# Changing an antibody Fv against THEM4

The target, acyl-coenzyme A thioesterase THEM4 from Burkholderiales: MQDRLQVHCFGCGTLNERGLHIKSRWDGGEFVCIWQPGPEHIGFPGYVYGGTIASVVDCHAIWASVSMHCRETAHDLNSGPPPFAVVTGSLRVNYLKPALVAQALELRARIVEHGERKSIVACSVRQGSVECATAEVITVRVKALG

The starting antibody Fv: VH: QVQLQESGPGLVAPSQSLSITCTVSGFSLTDYVVNWVRQPPGKGLEWLGMINGEGTTYYNSALKSRLSISKDNSKSQVFLKMNSLHTDDTARYYCARLRRHALDYWGQGTTLTVSS VL: DIVLTQSPASLSASVGETVTITCRASGNLDGFLAWYQQKQGKSPQLLVYYADKLADGVPSRFSGSGSGTQYSLKINSLQPEDFGSYYCQHHDVKTLTFGGGTKLEIK

The predicted pose of the binder on its target:
Amino acid sequence: MQDRLQVHCFGCGTLNERGLHIKSRWDGGEFVCIWQPGPEHIGFPGYVYGGTIASVVDCHAIWASVSMHCRETAHDLNSGPPPFAVVTGSLRVNYLKPALVAQALELRARIVEHGERKSIVACSVRQGSVECATAEVITVRVKALG
Amino acid sequence: QVQLQESGPGLVAPSQSLSITCTVSGFSLTDYVVNWVRQPPGKGLEWLGMINGEGTTYYNSALKSRLSISKDNSKSQVFLKMNSLHTDDTARYYCARLRRHALDYWGQGTTLTVSS
Amino acid sequence: DIVLTQSPASLSASVGETVTITCRASGNLDGFLAWYQQKQGKSPQLLVYYADKLADGVPSRFSGSGSGTQYSLKINSLQPEDFGSYYCQHHDVKTLTFGGGTKLEIK
């Protein structure tokens, strides 16, 4: 989904060589991202830095909200950026188990509340059967910033 | 309070053109998508097309060649034009506001009869 | 192009009964399905959006459910005012589609 816009976002931007380059898609009622950490994303040896997990969650949740707002306003992302932006209002991450750097992260997000401007997105972060983190992200639709 | 109201010619001859106006109040056409829907007598609902806040239009593919939707944001009006009318175009025509992927407010509709 | 198939096309039921109307889609709707009630000679009225959320003012005897390609509207304890036609609807960015309708007659 993020490939539809050419931007410099650290989380998903195709134009940011040093970014995380997350890719997300809808799978039924869940918004899914599979992302492989690299050696530059380590906290303790062998484990993913908690801030990296927060960054992936933040960008993934924002795009779930962008997708919902685009559908509601009948905006086709192939025609260019929407006339709105979505920003993070709050990001709450609960770290449950360490995440291994050698394995991909699977993020699954659901929009649990959707208002005209504010949305609440719940996200899980897993490696196989292990739930590494859960998150709640509050997103806010605003006028486009430029 | 949100309201939509359609106005149109009522009776039109075959091969002529239809023009219907939807006048809205209680919301801005720059903030919401407006849809056109018709219902032939005794039949179901048929979506015709929509216009979004930016003015982009999308149409029912089966009718696209005959349809044109436009709006005037300052007058709070949305316009439906349909060319080359057939007797099969006899129906009640509605405009409705899109919100939360659904049509939450509908006009009362205006009846078009296509007859010689 | 998504096609919505409603069943049954018509049904009769008594006041106090519970009925279920179904809407089957030709492709995944991701829960973006709405239900409408239309009484004879009136405009349609929204009952349900997002598959299972009741619109403002809709009695709690109405409920929506479903996911993927299968959706249902359930009406508990039918009342005389529930007579009419029911339509499902899907919206995706560029398109909006209605089901063929279900006529509910109360005995």

The site comprises target residues M68, R71, E72 and T73 in helical structure, H114 on a strand, and G28, A74, H75, D76, P83 and E116 in loops. Binder residues are marked VH or VL and numbered sequentially along each chain; unmarked residues are the target's.

All structures and binding effects here are computed, not measured. Each trial alters the template, meaning the best design so far.

## CDR-H2 and the light-chain contacts

Is it true that VH E54D would impair recognition of the target?

Prediction: True, and severely. In CDR-H2, VH E54 hydrogen-bonds to H75 and rests against P83, whereas the variant has no reliable bound arrangement. Aspartate keeps the charge but is one carbon shorter, so reach may matter.

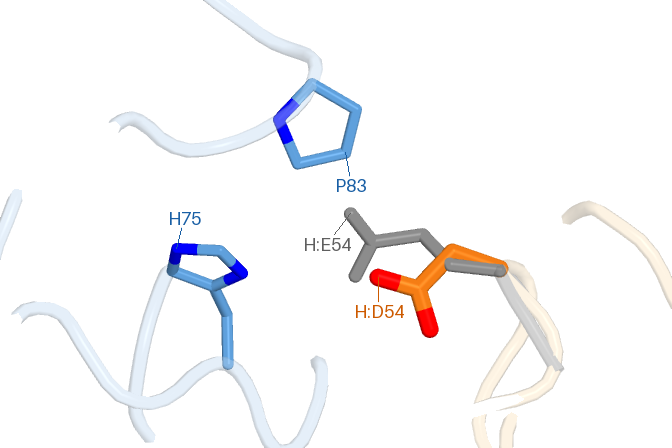
VH E54D laid onto the template's pose near H75 and P83, with the old side chain gray, the new one orange and target residues blue. Here and below, any dashes link polar atoms that lie close in one sampled model; the text follows the consensus of the predictions, so the two can differ.

Does binding go up, down or stay flat with VH H101Y plus VL D92Y?

Prediction: Down, sharply. VH H101 in CDR-H3 lies against R71 and E72, and VL D92 in CDR-L3 forms a salt bridge with R71. With two tyrosines, no convincing complex emerges. Lost charge pairing or added bulk could be responsible.

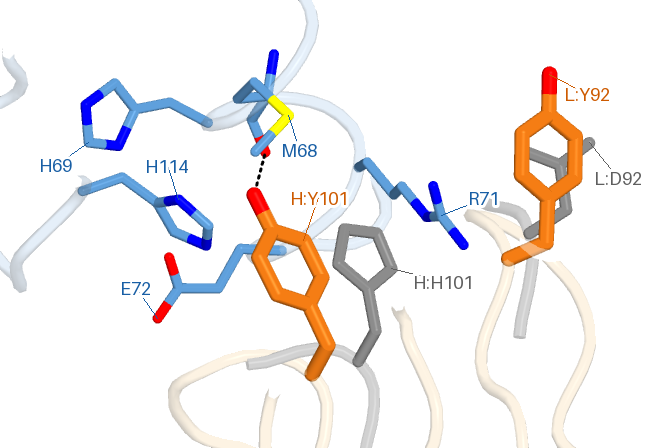
VH H101Y and VL D92Y with M68, R71, E72 and H114.

What does VH Y58P do to binding?

Prediction: Binding becomes much weaker. VH Y58 in CDR-H2 packs against A74, and the proline variant cannot be placed with confidence. Proline removes the aromatic ring and constrains the backbone, either of which might hurt.

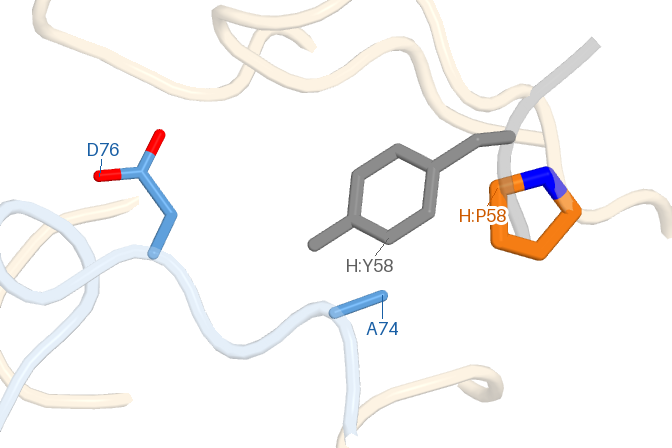
VH Y58P near A74 and D76.

Would you expect VH Y58L to destabilise the complex?

Prediction: Yes, greatly. Leucine is hydrophobic and could in principle cover A74 as tyrosine does, yet no dependable pose results. Proline's backbone constraint is therefore probably not the whole explanation at this position.

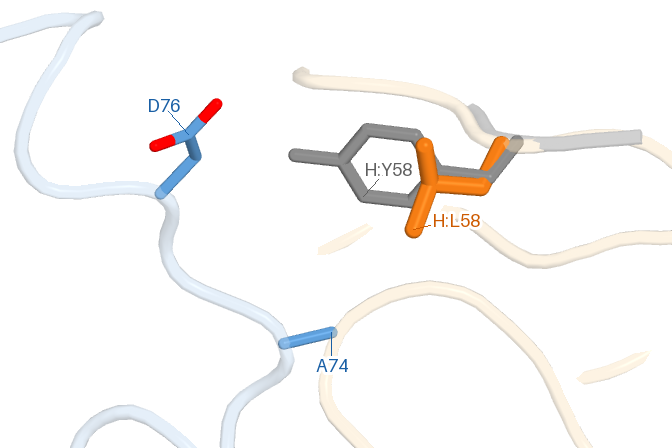
VH Y58L near A74 and D76.

In which direction does binding move with VL D30R plus VL Y50R?

Prediction: Steeply downward. VL D30 in CDR-L1 touches G28 and pairs with R71, while VL Y50 in CDR-L2 leans on H114. The variant's placement is uncertain. Positive charge near R71 may be repelled, though losing the tyrosine could matter too.

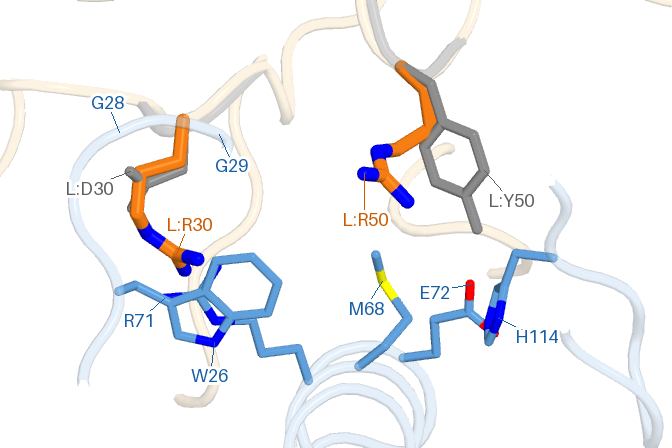
VL D30R and VL Y50R laid onto the template's pose near G28, R71 and H114.

Would VH E54Y be preferred over the template?

Prediction: No, the template binds far better. Glutamate's contacts with H75 and P83 give way to an unresolved complex. Tyrosine is long enough but bulky and neutral, suggesting that both shape and chemistry count here.

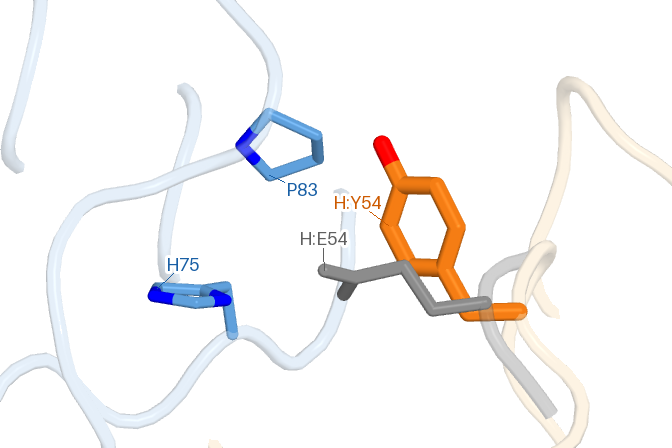
VH E54Y beside H75 and P83.

Is it true that VH Y58R would impair recognition?

Prediction: True, and badly. Arginine replaces the ring against A74 with a flexible, charged chain, again leaving no trustworthy pose. All three replacements lack an aromatic ring, although that small contact hardly explains such large losses. The starting design remains the template.

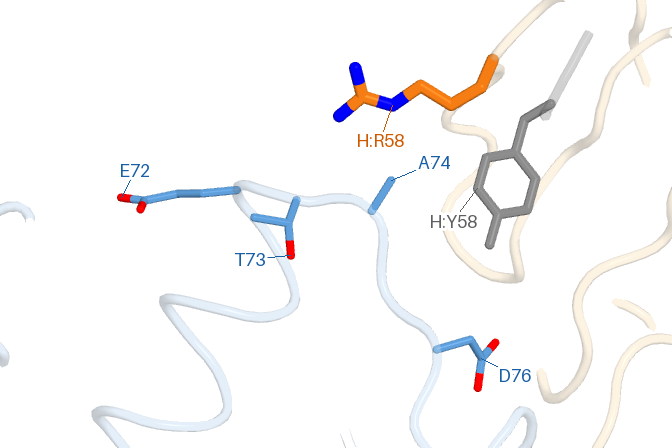
VH Y58R with E72, T73, A74 and D76.

## CDR-L3 and CDR-H3 at the target helix

Up, down or flat: how does VL H91Y affect binding?

Prediction: Up. VL H91 in CDR-L3 only grazes R71. Tyrosine packs against it and hydrogen-bonds to the backbone of R71 and A74, probably thanks to its longer reach. VH H101 also gains contact with M68, while VH Y58 loses A74 and VL D30 loses its salt bridge to R71. The change joins the template.

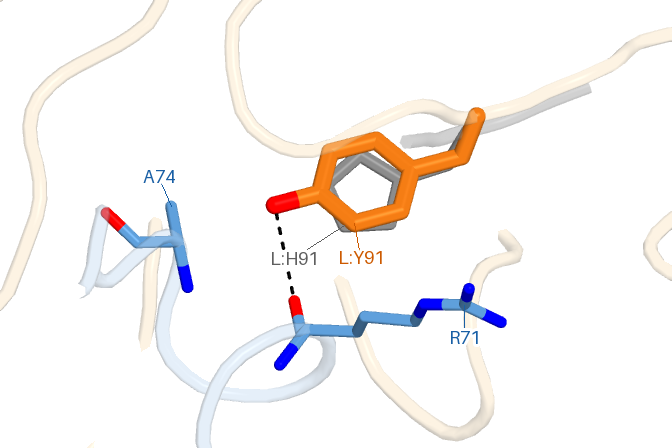
VL H91Y with R71 and A74.

What consequence does VH H101F have for binding?

Prediction: Binding becomes stronger. Histidine now contacts M68 and R71; phenylalanine keeps both and adds E72 and H114. The larger, nonpolar ring seems to cover this surface more fully, though VH V33 slips away from A74. This change is also carried forward.

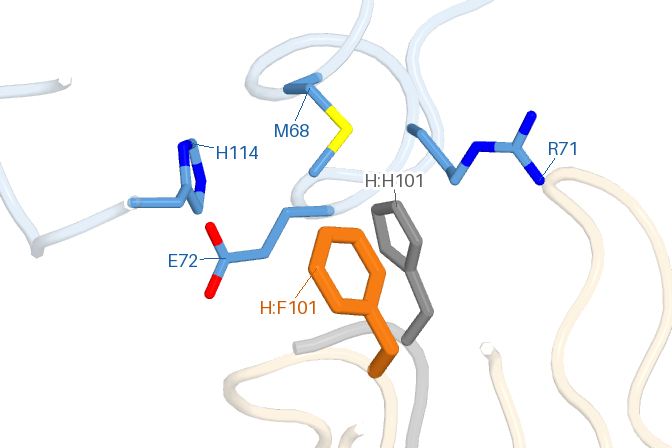
VH H101F among M68, R71, E72 and H114.

## CDR-H1 and CDR-H2 along the target loops

Would you expect VH Y32H to destabilise the complex?

Prediction: No, stability stays about the same. VH Y32 in CDR-H1 hydrogen-bonds to E116, which the shorter histidine scarcely reaches. That bond appears dispensable, perhaps because VH R99 also engages E116. The template keeps tyrosine.

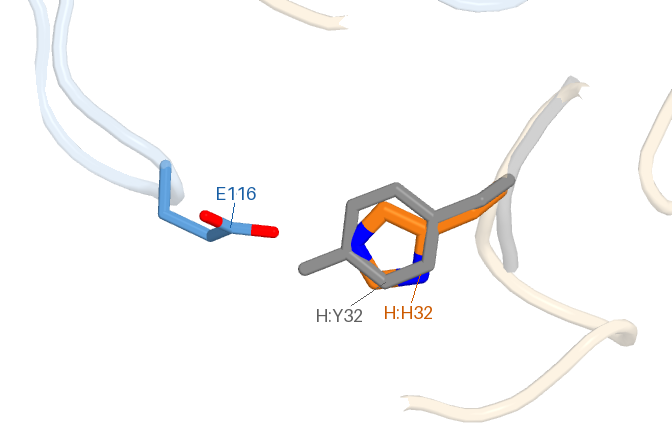
VH Y32H beside E116.

Which way does VH N52R shift binding?

Prediction: Far downward. VH N52 in CDR-H2 hydrogen-bonds to the backbone of A74, and with arginine no credible pose is found. A compact amide plausibly fits this close approach where a long, charged side chain cannot.

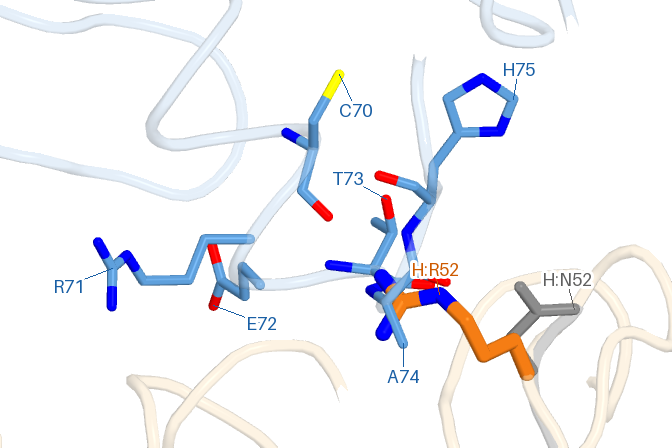
VH N52R laid onto the template's pose near T73, A74 and H75.

Would VH E54S engage the target better than the template?

Prediction: No, the template binds better. Serine makes no lasting contact where glutamate reaches H75 and P83. Together with the aspartate and tyrosine results, this points to a preference for a long, flexible acid.

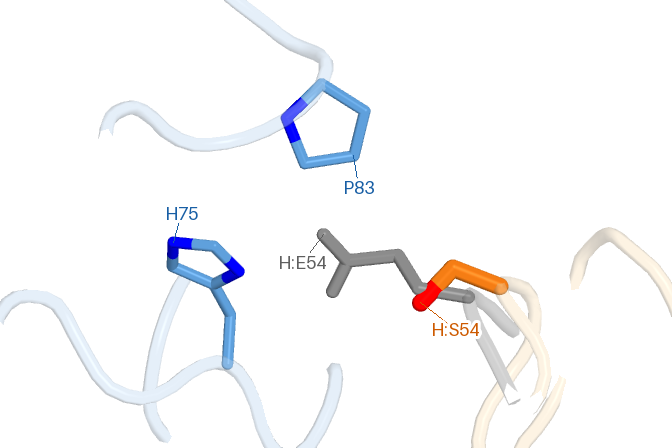
VH E54S near H75 and P83.

## Around target E72

Is it true that VH R100Y would impair recognition?

Prediction: Not true; recognition holds roughly steady. This CDR-H3 position hydrogen-bonds to E72 through its own backbone, with either arginine or tyrosine, which probably explains the tolerance. The template retains arginine.

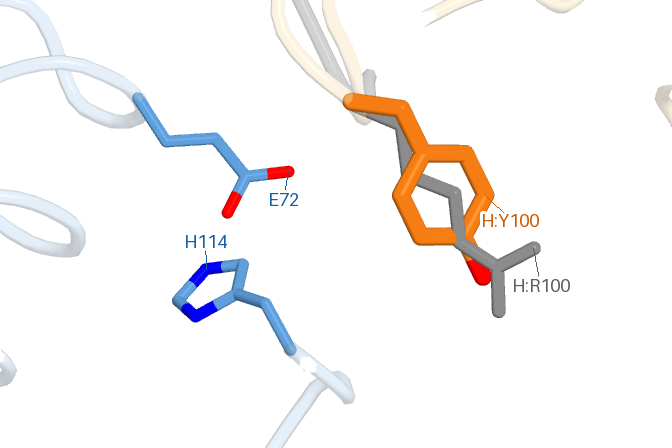
VH R100Y near E72 and H114.

Is binding up, down or flat with VH V33D plus VH L98R?

Prediction: Down. In CDR-H3, VH L98 hardly meets E72, whereas arginine forms a salt bridge with it and bonds to its backbone. In CDR-H1, VH V33 packs against T73, but aspartate only brushes E72, T73 and A74. Lost packing or the cost of burying charges may outweigh the new bonds; neither change is tested alone.

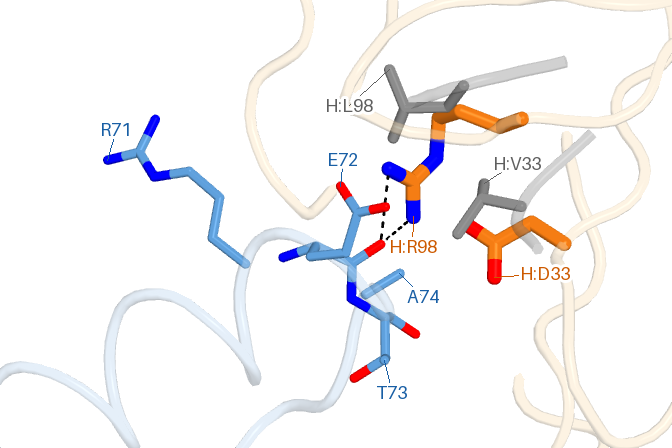
VH V33D and VH L98R with R71, E72, T73 and A74.

What happens to binding with VH N52H plus VH L98G?

Prediction: It becomes much weaker. VH N52 bonds to the A74 backbone and VH L98 lightly touches E72, but the variant settles into no clear pose. Histidine may crowd A74, or glycine may loosen CDR-H3. The template is unchanged.

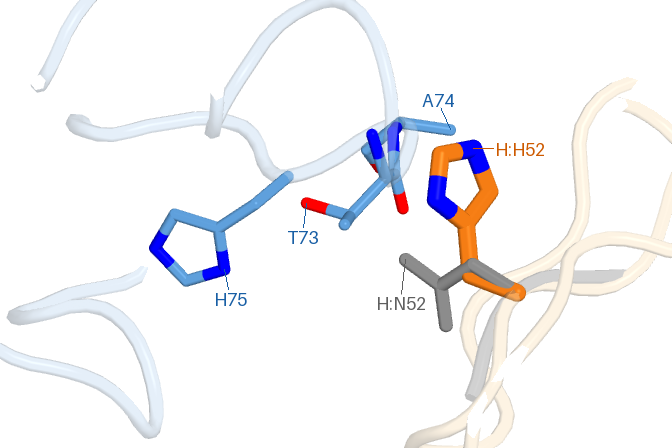
VH N52H laid onto the template's pose near T73, A74 and H75.

Would you expect VH F101S plus VL F32Y to destabilise the complex?

Prediction: No, the complex is likely stabilised. VH F101 covers M68, R71, E72 and H114; serine instead hydrogen-bonds to E72 through both backbone and side chain. In CDR-L1, VL Y32 preserves phenylalanine's packing on M68 and R71. Elsewhere, VL Y50 gains a hydrogen bond to E72, the VL Y91 backbone bonds to R71, and VH V33 regains A74. The smaller serine may make room for this polar network, but credit belongs to the pair, and both changes are kept.

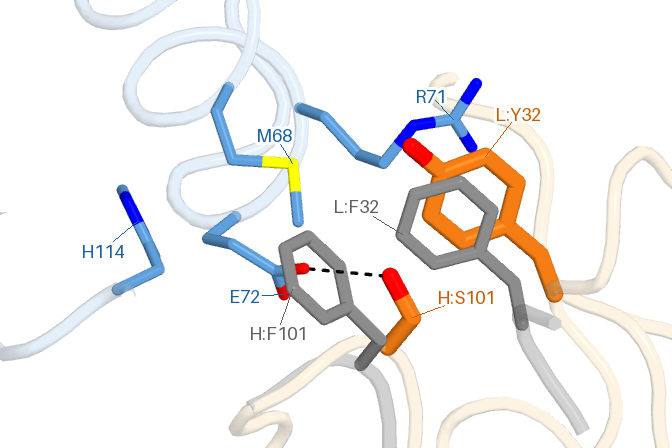
VH F101S and VL F32Y with M68, R71, E72 and H114.

## What the target asks of a binder

The best design overall: VH: QVQLQESGPGLVAPSQSLSITCTVSGFSLTDYVVNWVRQPPGKGLEWLGMINGEGTTYYNSALKSRLSISKDNSKSQVFLKMNSLHTDDTARYYCARLRRSALDYWGQGTTLTVSS VL: DIVLTQSPASLSASVGETVTITCRASGNLDGYLAWYQQKQGKSPQLLVYYADKLADGVPSRFSGSGSGTQYSLKINSLQPEDFGSYYCQHYDVKTLTFGGGTKLEIK

It differs from the start by VH H101S, VL F32Y and VL H91Y. Its predicted binding is far better, and its modelled interface is moderately confident.

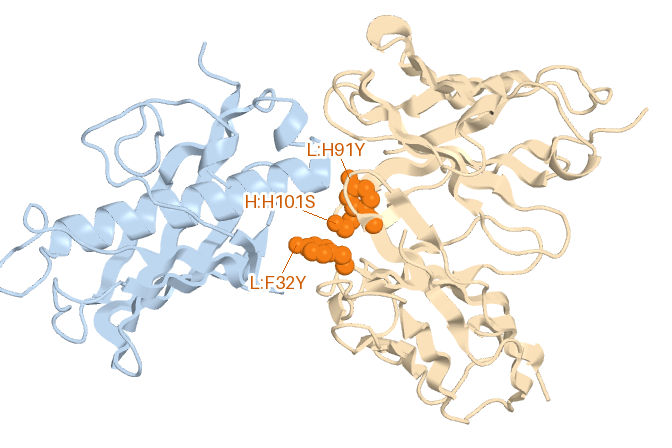
The whole final complex, with the target pale blue, the binder pale orange and side chains that differ from the start as orange spheres.

The predictions favor an interface centred on R71 and E72. Tyrosine at VL 91 supplies packing and hydrogen bonds at R71, alongside an aromatic ring at VL 32 and the acid VL D92. E72 takes hydrogen bonds from VL Y50, the VH 100 backbone and VH S101. At VH 101, phenylalanine improves on histidine, and serine paired with VL Y32 does better still.

Around this centre, the models favor a compact amide at VH 52, glutamate at VH 54, tyrosine at VH 58 and, less certainly, valine at VH 33. The salt bridges from VH R99 to E116 and VL K94 to D76 persist but are untested. VH 32 and VH 100 each tolerate the one replacement tried.

The predictions argue against shortening or enlarging VH E54, removing the ring of VH Y58, or adding bulk at VH 52. They also disfavor the paired changes that remove an acid facing R71, and the one that introduces charges at VH 33 and VH 98, even though it creates a salt bridge.